Engineer: A glutamate sits among aromatic side chains on a strand of our target, UPF0225 protein PA14_50900 from Pseudomonas aeruginosa. The binder is a nanobody, numbered sequentially along its chain.

Target: MTQPTCPCGSGDPLDDCCGRYHQGHPAPTAEALMRSRYSAYALGLVDYLRDTTLPAQQAGLDLDGIRAWSHGSTWLGLEVENHEVLGGQPEHARVTFVARWHDAEGEHAHRECSGFVQRNGRWYFLDPTVALKLGRNDPCPCGAGGKLKKCCGPWIT

Starting nanobody: QLQLVESGGGLVQAGGSMRLSCAASRNIEGAILGWHRQAPGKQRELVAKIEGTTPNYADSVKGRFTISRDNTKNTVYLQMNSLKVEDTAVYYCAAARPSAFGRYWGQGTQVTVSS

Analyst: Every structure and binding outcome here is predicted by a model, and none is measured.

Engineer: The first trial makes I32L and R97S in the binder. I32 in CDR1 rests on target W101 and H110. R97 in CDR3 forms a salt bridge with that glutamate, E112, and touches target P128 and T129. Does predicted recognition improve?

Analyst: No, it worsens sharply, with no reliable placement of the binder. Losing the salt bridge may matter, but neither change is isolated.

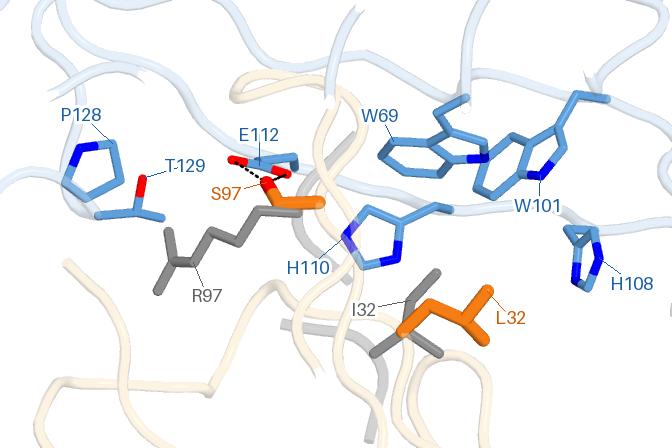
I32L and R97S near target W101, H110 and E112, with old side chains gray, new ones orange and target residues blue. The close-ups each come from a single predicted structure, whose polar contacts are dashed; only those that persist from model to model count as bonds in the text.

Engineer: Binder F101 in CDR3 lies against the target's helical R37, Y38, Y41 and L49, while G102 grazes target W69. What do F101G and G102Q do to affinity?

Analyst: They greatly reduce predicted affinity, and no convincing complex emerges. Removing the ring and shifting the flexible glycine may alter the loop's shape.

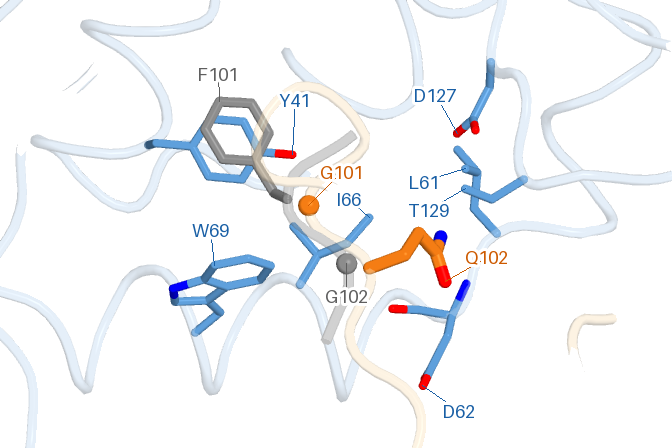
F101G and G102Q near target Y41, I66 and W69.

Engineer: F101A removes the same ring, and R103K replaces a CDR3 arginine that touches target W69 and pairs with target D103 and E105. Is the pair beneficial, detrimental or neutral?

Analyst: Neutral in the prediction, so the start remains the incumbent. A101 touches target I66, and K103 keeps the E105 salt bridge. Binder P98 gains contact with target W69 and A99, which may compensate.

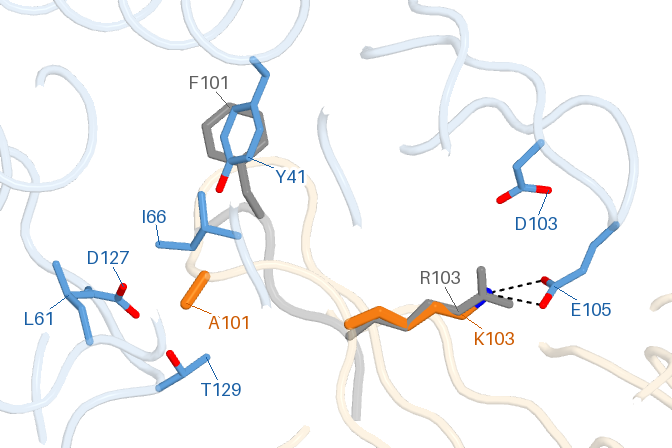
F101A and R103K near target I66, D103 and E105.

Engineer: Binder K49 in CDR2 hydrogen-bonds to target H108. S99 in CDR3 nestles against target F97, E112 and F125, bonding to E112 through its side chain and to R37 and E112 through its backbone. Do K49N and S99R improve recognition?

Analyst: No, predicted recognition is far worse, with no dependable pose. Arginine probably overfills that space, though K49N may contribute.

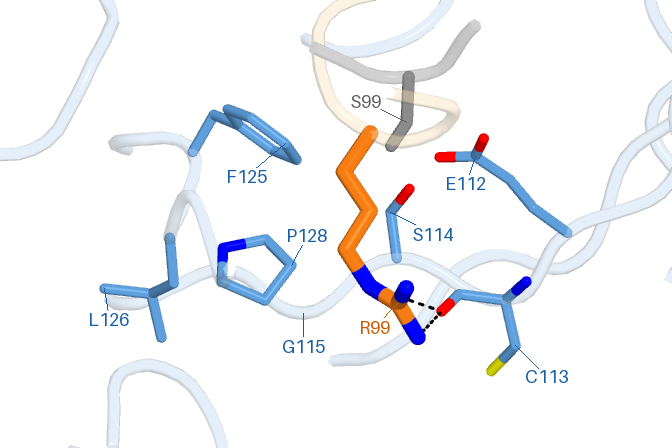
S99R near target E112, S114 and F125.

Engineer: What does S99G alone, removing that serine's side chain, do to affinity?

Analyst: It raises predicted affinity, and this design becomes the incumbent. G99 keeps the backbone hydrogen bond to target E112 and loses the other contacts. Lost contacts don't explain a gain, but glycine may relieve crowding or backbone strain.

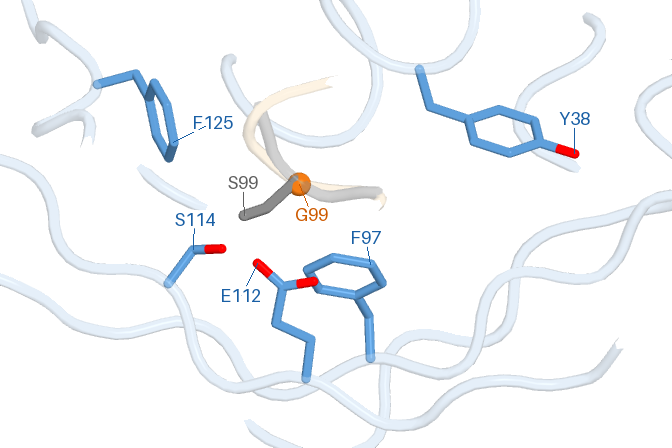
S99G near target F97, E112 and F125.

Engineer: Binder G30 in CDR1 hydrogen-bonds through its backbone to target H110. Which label fits G30N?

Analyst: Strongly detrimental in the prediction, which no longer settles on a pose. In this background, the loop may not accommodate a side chain there.

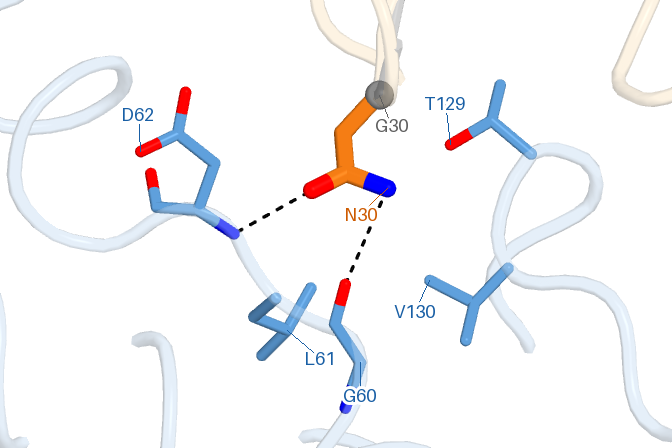
G30N, with the old binder laid onto the new pose, near target G60, D62 and T129.

Engineer: Binder A100 touches target F125, and R103 meets target W69, D103 and E105. Do A100S and R103K improve recognition?

Analyst: No, predicted recognition is about the same, and neither is kept. S100 retains F125 and hydrogen-bonds to target D127, while K103 keeps W69 and E105 but loses D103. The gains and losses may cancel.

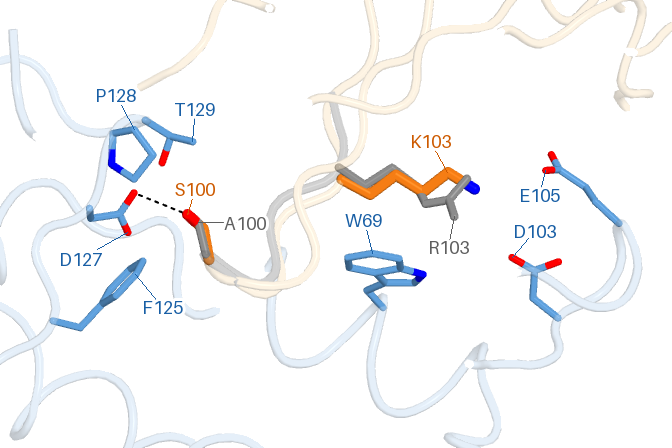
A100S and R103K near target E105, F125 and D127.

Engineer: Back at binder F101 on the target's helices and G102 beside target W69, what do F101A and G102Q do to affinity?

Analyst: They reduce predicted affinity. A101 retains only target Y41, and Q102 merely brushes target D62, G65, I66 and W69. Glutamine probably offers little to replace the ring's packing.

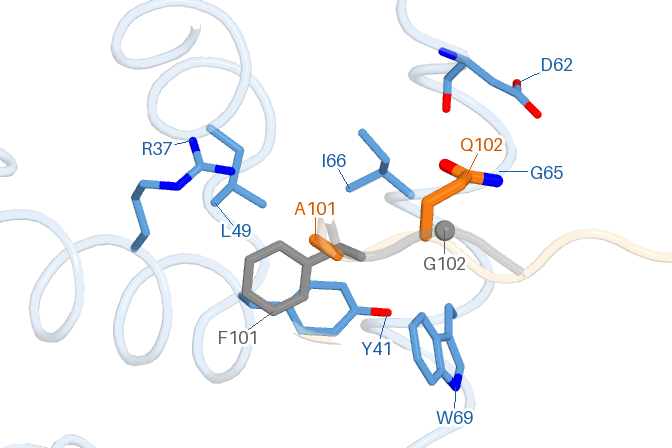
F101A and G102Q near target Y41, D62, I66 and W69.

Engineer: In the incumbent, R97 lies against target P128 and T129, and P98 against target W101 and H110. How would you label R97L with P98H?

Analyst: Severely detrimental to predicted binding, with no trustworthy pose. Losing a positive charge near target E112 or losing proline's rigidity could be responsible.

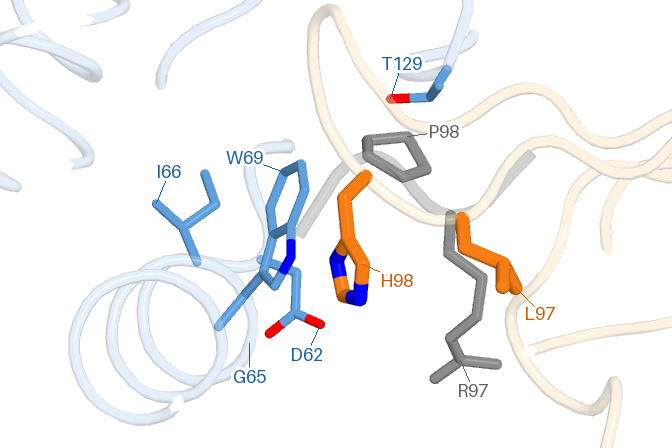
R97L and P98H, with the old binder laid onto the new pose, near target I66, W69 and T129.

Engineer: Binder A31 in CDR1 only skims target H110. Does A31L improve recognition?

Analyst: No, predicted recognition worsens. The binder sits differently, with L31 against target T129, suggesting that leucine doesn't fit the previous arrangement.

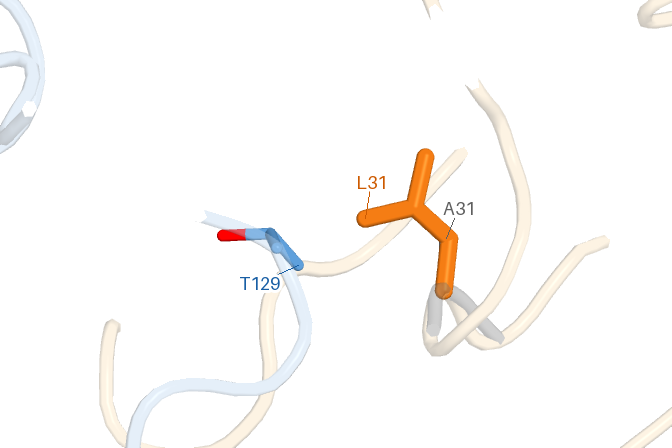
A31L, with the old binder laid onto the new pose, beside target T129.

Engineer: With binder R97 on target P128 and T129, and G102 just reaching target W69, what do R97H and G102Y do to affinity?

Analyst: Predicted affinity falls steeply, and the placement becomes uncertain. Histidine lacks arginine's reach and tyrosine may crowd the helix, so either could contribute.

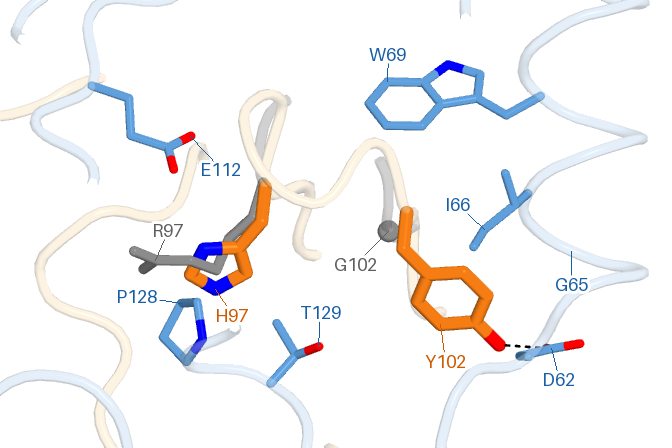
R97H and G102Y near target W69, E112 and T129.

Engineer: Binder G30 bonds to target H110, and I32 rests on target W101 and H110. Are G30N and I32L together beneficial, detrimental or neutral?

Analyst: Strongly beneficial in the prediction, and both join S99G in the incumbent. N30 and L32 keep those contacts, while binder P98 gains target A99 and the G99 backbone bonds to target R37. G30N alone does badly on the same background, so leucine may let the loop accommodate asparagine. The contacts hardly explain so large a gain.

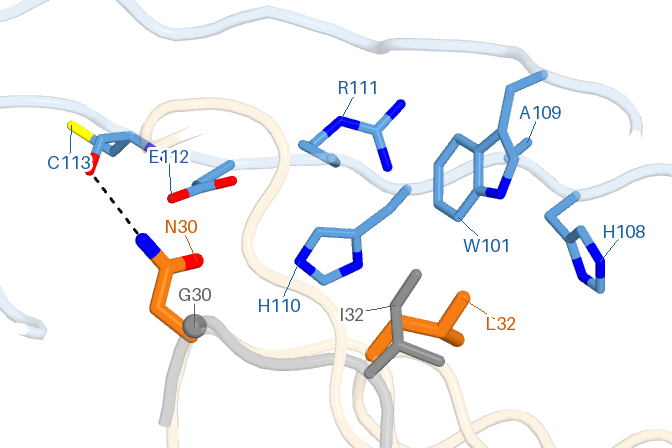
G30N and I32L near target W101, H110 and C113.

Engineer: Binder R97 now pairs with target E112 besides touching P128 and T129, and F101 still covers the helical patch. Do R97S and F101A improve recognition?

Analyst: No, predicted recognition is essentially unaffected, so the incumbent stays. S97 hydrogen-bonds to E112, and A101 touches target Y41 and I66. Neither large side chain seems essential here, perhaps because CDR1 supports the pose.

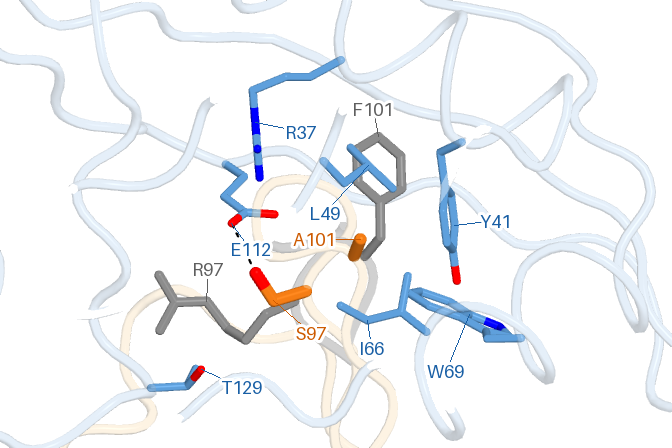
R97S and F101A near target Y41, I66 and E112.

Engineer: Binder P98 sits among target W75, A99, W101 and H110, with F101 on target R37, Y38, Y41 and L49. What do P98I and F101G do to affinity?

Analyst: They greatly reduce predicted affinity. I98 packs widely, including on target W69, W75 and F97, and both new residues bond to target Y41 through their backbones. However, binder N30, K49 and E51 lose hydrogen bonds to target H108 or H110. A rearranged CDR3 may disturb the other loops.

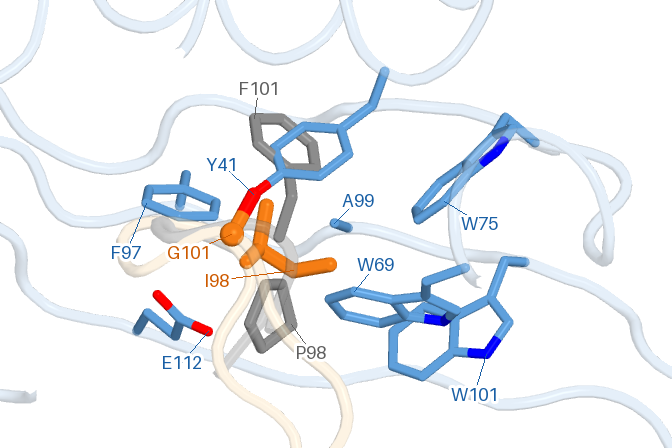
P98I and F101G near target Y41, W75, F97 and W101.

Engineer: P98V replaces that same proline. It comes with E51S in CDR2, where E51 touches target H110 and hydrogen-bonds to it and to the target's R111 backbone. Which label applies?

Analyst: Beneficial in the prediction, and both are kept. S51 still bonds to H110. V98 lies against target F97, W101 and H110, and its backbone bonds to target E112. Valine has the backbone NH that proline lacks, which may help, but the pair shares the credit.

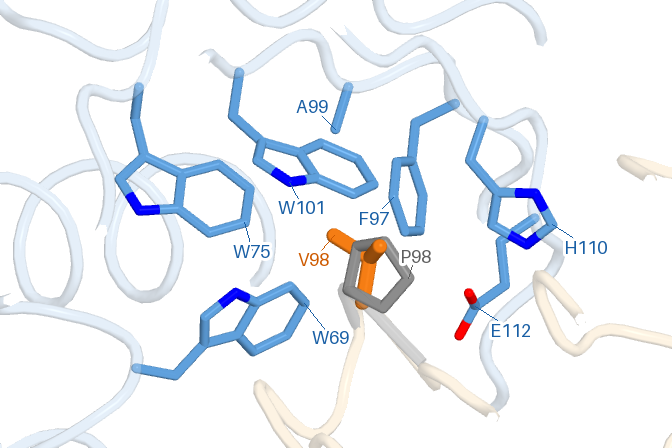
P98V near target F97, W101, H110 and E112.

Engineer: Which design ranks best overall?

Analyst: The one carrying G30N, I32L, E51S, P98V and S99G, which has a confidently modelled interface and far better predicted binding than the start.

Its sequence: QLQLVESGGGLVQAGGSMRLSCAASRNIENALLGWHRQAPGKQRELVAKISGTTPNYADSVKGRFTISRDNTKNTVYLQMNSLKVEDTAVYYCAAARVGAFGRYWGQGTQVTVSS

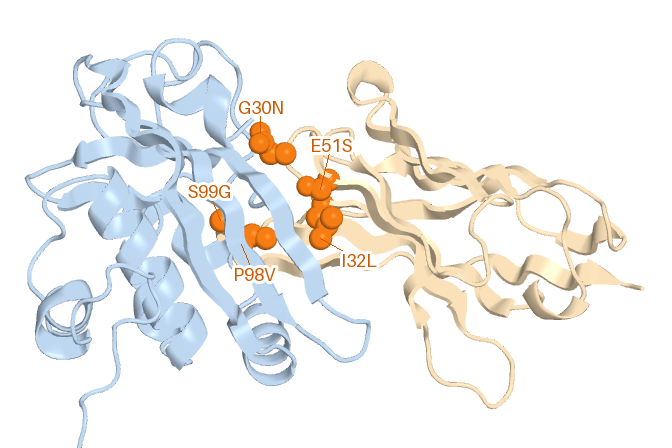
The final complex, with the target pale blue, the binder pale orange and side chains that differ from the start as orange spheres.

Engineer: What does this target want from a binder?

Analyst: The predictions favor a CDR3 that brings its backbone to target E112, with glycine at binder position 99 and a compact hydrophobic residue at 98 among the target's aromatics. Around target H110, they favor binder N30 together with L32, a small residue at 31, and S51, seen only alongside V98.

Binder R97 and R103 meet acidic residues and F101 covers the helices, though serine at 97, lysine at 103 and alanine at 101 are tolerated in some combinations. The predictions disfavor binder L31, and N30 without L32. Designs with arginine at 99, histidine at 98, glycine at 101 or a large residue at 102 also fare worse, although each of those comes with another change.